# Nanobody design against UPF0235 protein TEU_07805

Target, UPF0235 protein TEU_07805: MGAKFLKDTKDGALLLIYVQPKAKKNGIEGVDEWRGRLKVRIQAPPVEGKANREVVKFFSKMLGADVEIVGGETSREKTLLIRGLSAEEVRKKLGL

Starting nanobody, numbered sequentially along the chain: EVQLVESGGGLVQAGGSLRLSCVASGITISDSWLAWYRQPPGNERDWVATINNYGIGYADSVKGRFTVSRDNAKNTLYLQMNSLEPEDTATYYCWDMSDGIWGQGTLVTVSS

Modelled complex:
Amino acid sequence: MGAKFLKDTKDGALLLIYVQPKAKKNGIEGVDEWRGRLKVRIQAPPVEGKANREVVKFFSKMLGADVEIVGGETSREKTLLIRGLSAEEVRKKLGL
Amino acid sequence: EVQLVESGGGLVQAGGSLRLSCVASGITISDSWLAWYRQPPGNERDWVATINNYGIGYADSVKGRFTVSRDNAKNTLYLQMNSLEPEDTATYYCWDMSDGIWGQGTLVTVSS
């Protein structure tokens, strides 16, 4: 299945996520088929700067790439730019 | 507390096989997104394989030679490595993507 939450761009791949803050641990909860987003738990309060920094750190470490939030900075529905990787490479690293 | 402990590394001749194990505690691996990475001497860690309830992904360099699997009853992640090549020499780490926790690593040396 083509992942609705991953798209190629000139600069890398876009990854659409849905963030659940206040988690005890960072983690991937699963795929939200209805929203077309990857659901993630983030160990941070729902304060914009803290959750955003934790999201970037979590995905940068996981994917071995520079990660930037390019949409949804104040929203639980965020769009990440994963620099230097194709959507297919990201999909494989996520086991999707 | 989450802990991951790798084992099964060692010295093997090219063309040989090894099976690595990663025993987890503090998590249930059937619910986790798990990966193997490797760090060749003098290089950065490279992704090897990922397994979760949605599927499995492999790096191109190991596809067809390595197989990742889980034994949920033993809470253990495995990496079966066949047709080993000198380029596979590295310290192998398991990684819990859910908690951002690495194991200590197990050294695999493949001699020509």

All structures and outcomes here are computed predictions, and none has been tested by experiment.

## Candidate 1

Q: What does the replacement Ser98Leu do in the binder's CDR3?

A: The candidate is predicted to bind more weakly than the starting design. Ser98 only grazes the target's Lys25 to Ile28 stretch and Arg41, and with leucine the complex cannot be modelled reliably. A bulky, nonpolar side chain may be hard to accommodate here. The starting design remains the current lead.

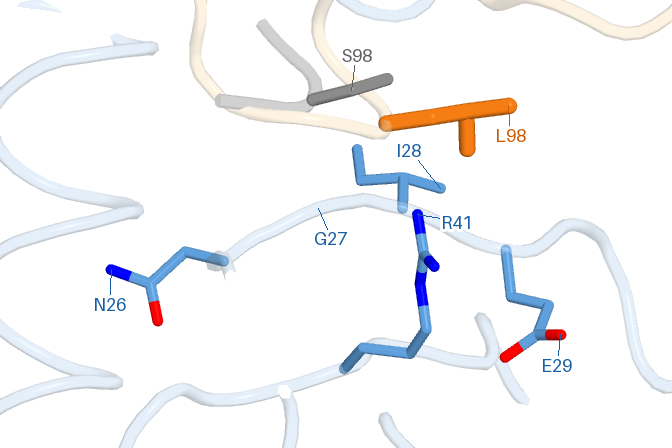
Ser98Leu near the target's Asn26, Ile28 and Arg41, with the old side chain in gray, the new one in orange and target residues in blue. In every panel, a dashed line is a polar contact in that particular model; some don't hold up in repeat predictions, and the text doesn't count them.

## Candidate 2

Q: How does Gly57Arg, in CDR2, affect the design?

A: It is predicted to boost binding greatly. Gly57 hardly reaches the target's Lys92 and Gly95. Arginine lies against both, hydrogen-bonds to the backbone of Leu96 and forms a salt bridge with Glu88, although it also approaches the positively charged Arg91.

Elsewhere, the binder's Met97 gains contact with the target's Ile28, while its Gly55 loses a backbone hydrogen bond with Gly95. The likely benefit is that a long, polar side chain engages the target's C-terminal end, where glycine has no side chain to offer. This candidate becomes the current lead.

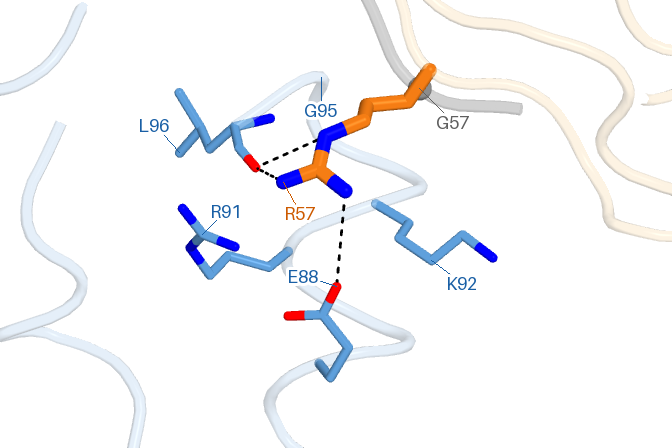
Gly57Arg with the target's Glu88, Arg91, Lys92, Gly95 and Leu96.

## Candidate 3

Q: What follows from Ser98Asn in CDR3?

A: Predicted binding is essentially unchanged. In the current lead, the backbone of Ser98 hydrogen-bonds to the target's Arg41. Asparagine preserves that bond and adds one to the backbone of Ile28. The binder's Met97 also meets the target's Leu94, and its Asp99 pairs with Arg41. A compact polar residue seems to fit, but the added contacts bring no clear gain, so Ser98 stays.

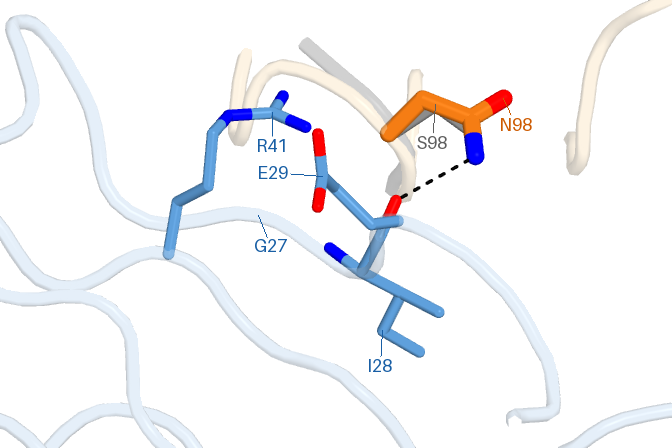
Ser98Asn beside the target's Gly27, Ile28, Glu29 and Arg41.

## Candidate 4

Q: How does the design respond to Ser98Phe in CDR3?

A: It is predicted to bind much more weakly. Serine allows a backbone hydrogen bond to the target's Arg41, whereas phenylalanine yields no dependable binding pose. Together with the leucine and asparagine results, this suggests that the site suits small polar residues better than large hydrophobic ones. The replacement is dropped.

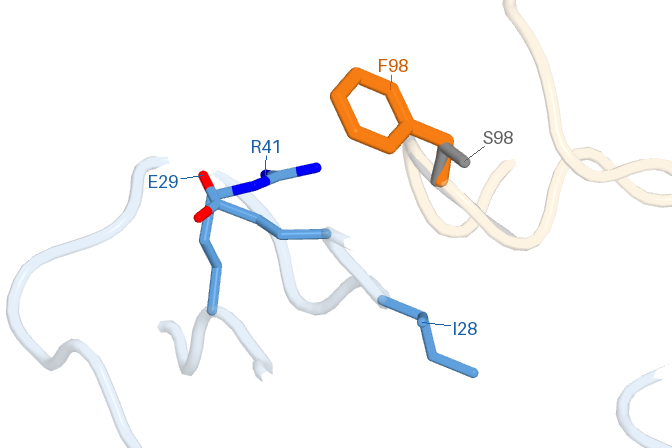
Ser98Phe near the target's Ile28, Glu29 and Arg41.

## Candidate 5

Q: What is the effect of Asn52Asp in CDR2?

A: The replacement is predicted to diminish binding sharply. Asn52 hydrogen-bonds to the backbone of the target's Leu94, and with aspartate the position of the binder becomes uncertain. Aspartate has nearly the same shape, but carries a negative charge and lacks the amide NH2 group. If asparagine donates its hydrogen bond to a backbone carbonyl, aspartate could not take over that role. Asn52 is retained.

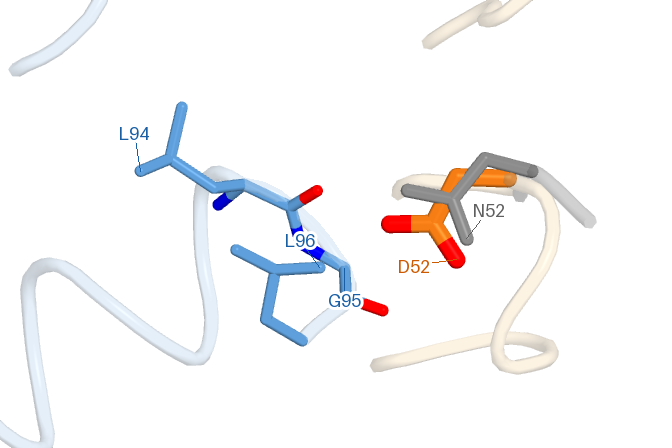
Asn52Asp, laid onto the earlier design's pose, with the target's Leu94, Gly95 and Leu96.

## Candidate 6

Q: What happens with Tyr58Ala in CDR2?

A: This candidate is predicted to bind more weakly. The binder's Tyr58 only brushes the target's Lys92, and alanine makes no lasting contact. So small a difference hardly explains the result. A side chain larger than alanine may help support the binder's own structure. Tyr58 stays.

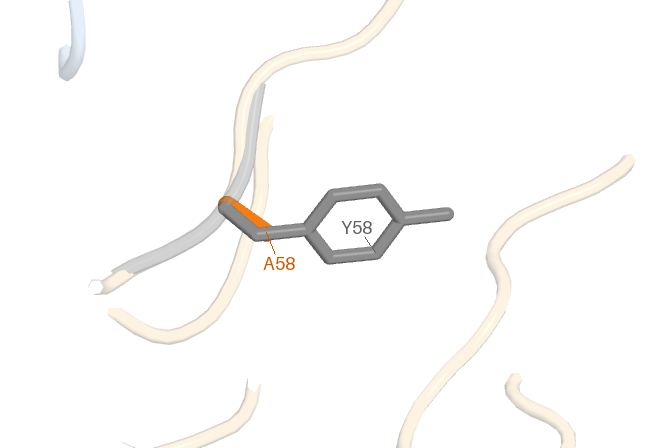
Tyr58Ala, with no target residue close enough to be drawn.

## Candidate 7

Q: How does Trp95Tyr, at the base of CDR3, fare?

A: The candidate is predicted to bind more tightly. Tryptophan rests against Phe58 and Met62 on a target helix, while tyrosine keeps only the Met62 contact. The smaller ring may fit this hydrophobic surface more comfortably, though the contacts alone do not account for the gain. Tyr95 joins Arg57 in the current lead.

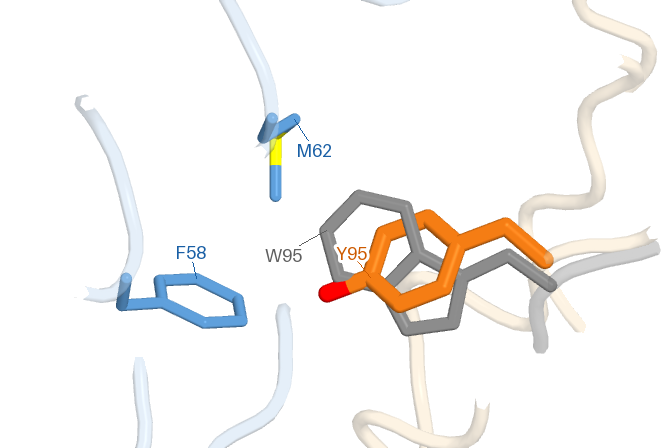
Trp95Tyr with the target's Phe58 and Met62.

## Candidate 8

Q: What does Ser98Leu do in CDR3 now that Arg57 and Tyr95 are present?

A: It is predicted to diminish binding severely. Leucine settles against the target's Phe58 and Met62, and the backbone hydrogen bond to Arg41 disappears. Other binder residues lose their partners too: Trp33 leaves the target's Gly30, Tyr95 leaves Met62, and Met97 leaves Ile28. Leucine appears to find a hydrophobic surface at the expense of the surrounding fit. The current lead keeps Ser98.

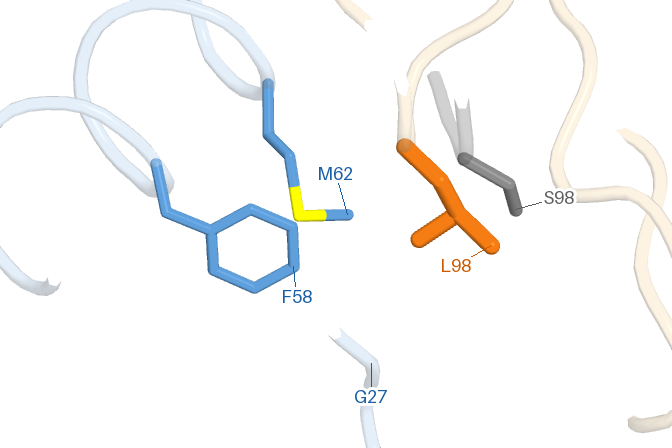
Ser98Leu, with the old binder laid onto the new pose, beside the target's Gly27, Phe58 and Met62.

## Candidate 9

Q: What comes of Arg57Gly, which restores the original CDR2 residue?

A: The design is predicted to bind more weakly. The salt bridge with the target's Glu88 and the hydrogen bond to Leu96 vanish, and contact with Lys92 and Gly95 becomes faint.

The binder's Gly55 regains its backbone bond with Gly95, its Asp99 pairs with Arg41, and its Ile101 meets Lys25. These additions apparently cannot make up for the missing side chain, so Arg57 remains.

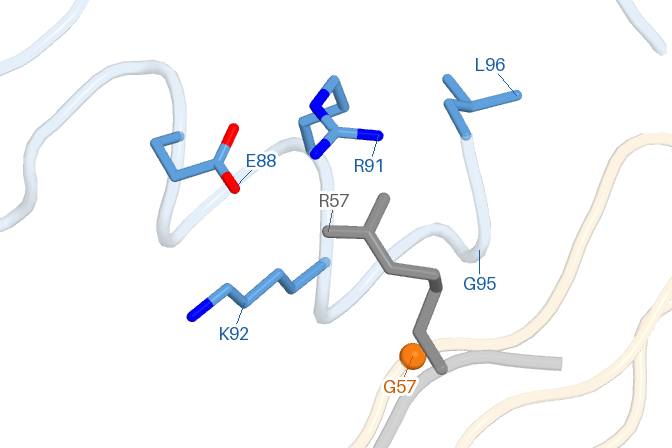
Arg57Gly with the target's Glu88, Arg91, Lys92, Gly95 and Leu96.

## Candidate 10

Q: How does Asn52Gln in CDR2 change the prediction?

A: The candidate is predicted to bind far more weakly. Asn52 hydrogen-bonds to the target's Leu94 backbone and sits against Gly95, while glutamine gives no reliable pose. Glutamine keeps the amide but is one carbon longer. Taken with the aspartate result, this suggests that both the length and the chemistry of asparagine matter. The replacement is set aside.

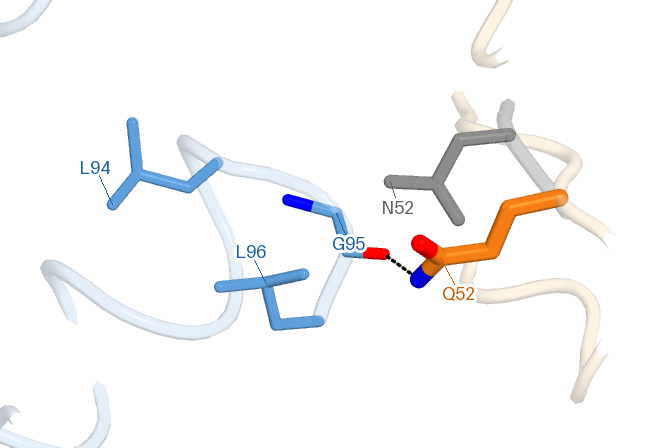
Asn52Gln near the target's Leu94, Gly95 and Leu96.

## Candidate 11

Q: What does Ile101Leu do near the end of CDR3?

A: It leaves predicted binding about the same. Isoleucine just skims the target's Lys25, and leucine has no persistent contact. Exchanging similar side chains at the edge of the interface probably disturbs little. The current lead keeps Ile101.

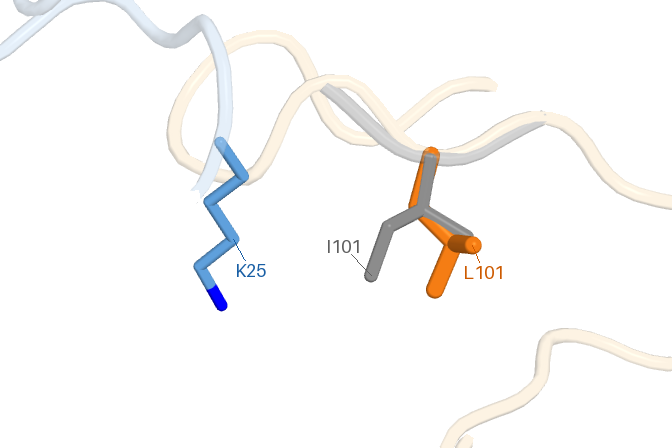
Ile101Leu beside the target's Lys25.

## Candidate 12

Q: What is the outcome of Arg57Gln in CDR2?

A: Predicted binding holds roughly steady. Glutamine gives up the salt bridge with the target's Glu88, yet still lies against Lys92 and Gly95 and hydrogen-bonds to the Leu96 backbone. The backbone of the binder's Tyr58 gains a hydrogen bond to Lys92, while the binder's Lys63 comes near that same positive residue.

Since glutamine matches arginine and glycine falls short, the shared packing and hydrogen bond probably matter more than the charge. With no clear advantage to switching, Arg57 stays.

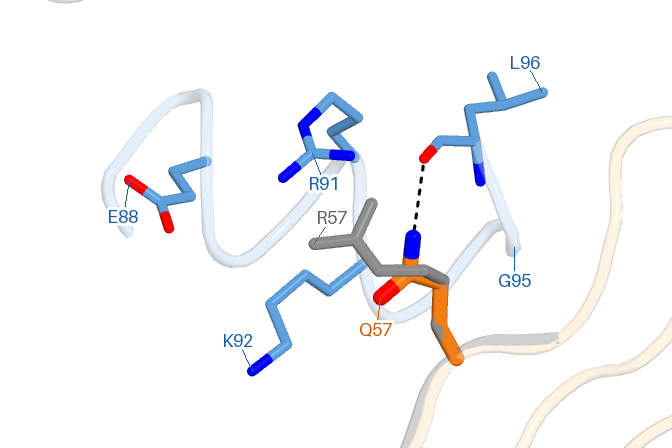
Arg57Gln with the target's Glu88, Arg91, Lys92, Gly95 and Leu96.

## Candidate 13

Q: What results from Thr50Val in CDR2?

A: The replacement is predicted to diminish binding. Both residues nestle against the target's Leu94 and Gly95, but only threonine hydrogen-bonds to the backbone of Lys93. Valine is close in shape, with a methyl group in place of the hydroxyl, so the lost bond is the likely cause. A new contact between the binder's Met97 and Leu94 does not compensate, and Thr50 is kept.

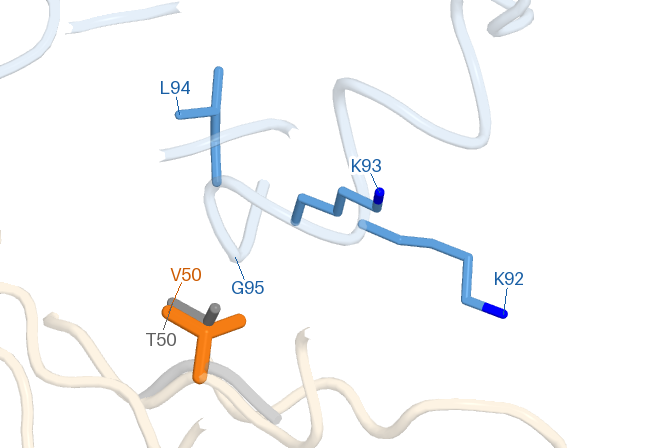
Thr50Val with the target's Lys92, Lys93, Leu94 and Gly95.

## Candidate 14

Q: What happens when Asp31Asn in CDR1, Tyr54Phe and Ile56Leu in CDR2, and Gly100Asn in CDR3 are made together?

A: The combination is predicted to bind more tightly. Binder positions 31 and 56 have no stable target contact before or after. Phe54 covers the target's Val31 and Leu96 as tyrosine does, a nonpolar surface that suits a ring without a hydroxyl. At position 100, glycine's backbone hydrogen bond with the target's Asn26 gives way to asparagine resting against Asn26 and Phe58.

Position 100 shows the clearest change in contacts, but no single replacement can be credited with the gain. All four enter the current lead.

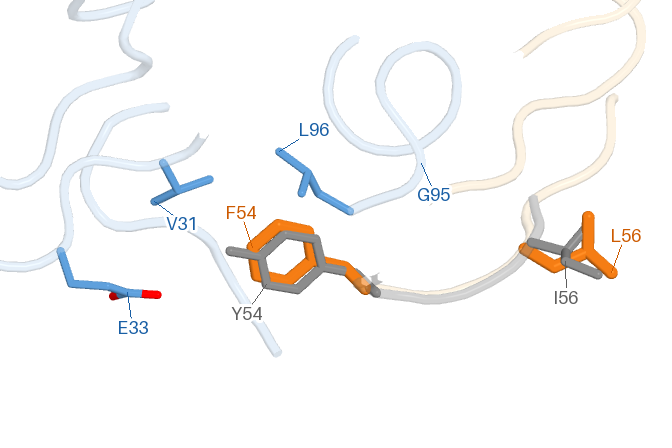
Tyr54Phe and Ile56Leu with the target's Val31, Glu33, Gly95 and Leu96.

## Candidate 15

Q: How does Ser98Tyr in CDR3 affect this design?

A: It is predicted to bind much more weakly. The serine design has its backbone hydrogen bond to the target's Arg41, but the tyrosine design cannot be placed on the target with confidence. Tyrosine fares like phenylalanine despite its hydroxyl, which points to bulk as the problem. Ser98 is retained.

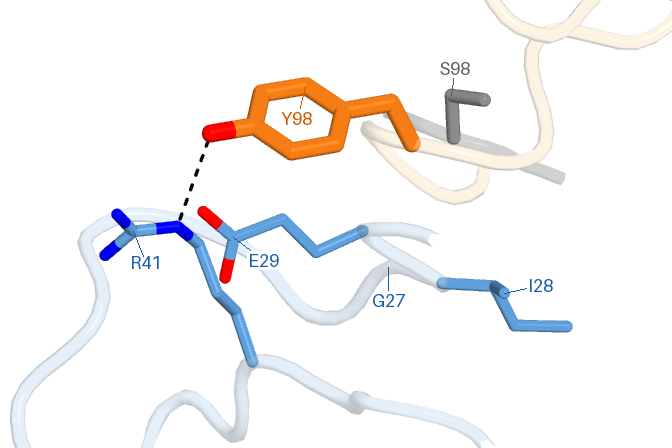
Ser98Tyr near the target's Gly27, Ile28, Glu29 and Arg41.

## Candidate 16

Q: What does Tyr58Val do in CDR2?

A: There is little change in predicted binding. The binder's Tyr58 has only a glancing contact with the target's Lys92, and valine has no steady partner, so the ring seems dispensable. Valine may offer structural support that alanine lacks, but the two are tried in different leads and the contacts do not explain the difference. Tyr58 remains.

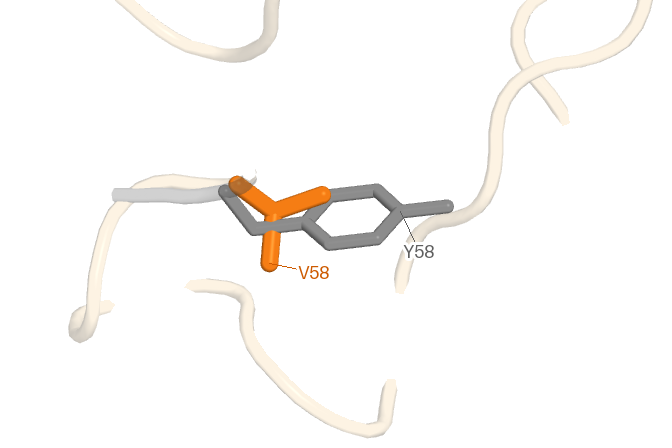
Tyr58Val, with no target residue near enough to be shown.

## Candidate 17

Q: What follows from Trp33Gln in CDR1?

A: The replacement is predicted to diminish binding greatly. Trp33 spans the target's Ile28, Gly30, Val31 and Leu38 on the strands, along with Leu94 and Leu96 at the C-terminal end. Glutamine makes only a hydrogen bond to the Ile28 backbone, and the binder shifts.

The binder's Thr50 trades packing on Leu94 for Lys93, its Asn52 leaves Gly95, and its Phe54 picks up Ile28 and Glu29. Its Arg45 also moves away from the target's like-charged Lys61. The broad indole ring probably anchors the binder in this hydrophobic patch in a way that a slim polar chain cannot. Trp33 stays.

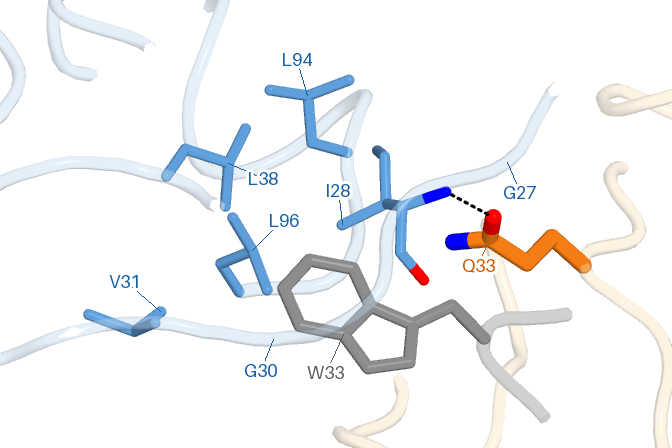
Trp33Gln with the target's Ile28, Gly30, Val31, Leu38, Leu94 and Leu96.

## Candidate 18

Q: How does the design fare with Asn100Thr in CDR3?

A: It is predicted to bind far more weakly. Asparagine lies against the target's Asn26 and Phe58, whereas threonine instead hydrogen-bonds to the Asn26 backbone. The binder's Arg45 again leaves the vicinity of Lys61, without rescuing the result.

Lost packing may contribute, but the earlier glycine lacks that packing too, so the contacts do not fully explain so large a drop. Threonine's branching next to the backbone may also strain the loop. Asn100 is kept.

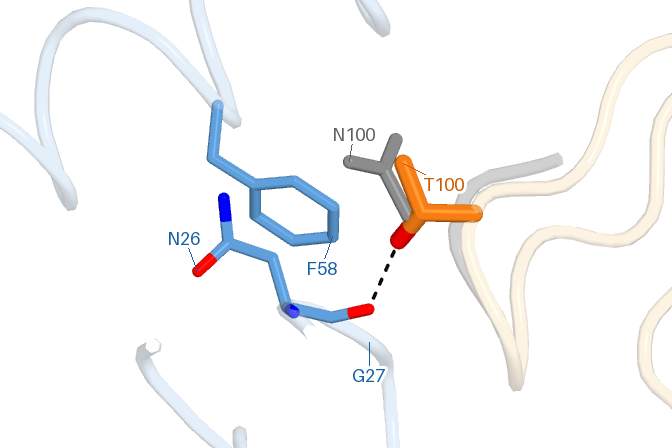
Asn100Thr with the target's Asn26, Gly27 and Phe58.

## The resulting design

The best design overall is candidate 14, which carries Asp31Asn, Tyr54Phe, Ile56Leu, Gly57Arg, Trp95Tyr and Gly100Asn. It is predicted to bind much more tightly than the starting nanobody, and its interface is modelled with confidence.

Final sequence: EVQLVESGGGLVQAGGSLRLSCVASGITISNSWLAWYRQPPGNERDWVATINNFGLRYADSVKGRFTVSRDNAKNTLYLQMNSLEPEDTATYYCYDMSDNIWGQGTLVTVSS

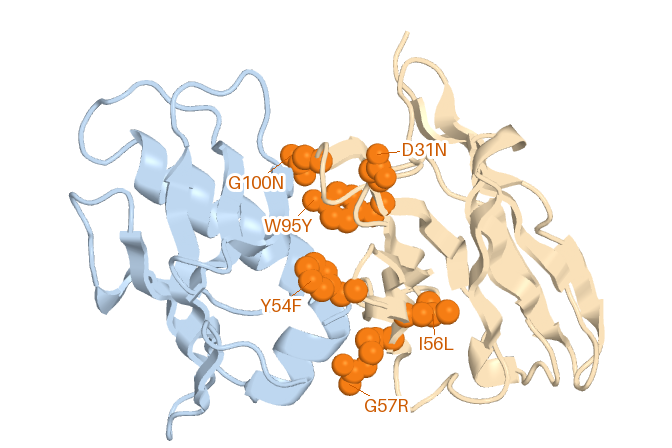
The whole final complex, with the target in pale blue, the binder in pale orange and the side chains that differ from the start as orange spheres.

## What this target wants from a binder

The predictions favor a large aromatic residue, Trp33, on the hydrophobic patch formed by the target's Ile28, Val31, Leu38, Leu94 and Leu96, with the binder's Phe54 alongside. Along the target's C-terminal backbone, they favor well-placed polar groups: the hydroxyl of Thr50, the short amide of Asn52, and a long side chain at binder position 57, either arginine or glutamine.

In CDR3, they favor tyrosine over tryptophan at position 95 against the target's Met62, a small polar residue at 98 near Arg41, and asparagine over threonine at 100. The binder's Tyr37, Trp47, Asp60, Met97, Asp99 and Trp102 also contact the target, but no candidate tests them.

The replacements to avoid, according to these predictions, are glutamine at binder position 33, valine at 50, aspartate or glutamine at 52, glycine at 57, alanine at 58, threonine at 100, and leucine, phenylalanine or tyrosine at 98.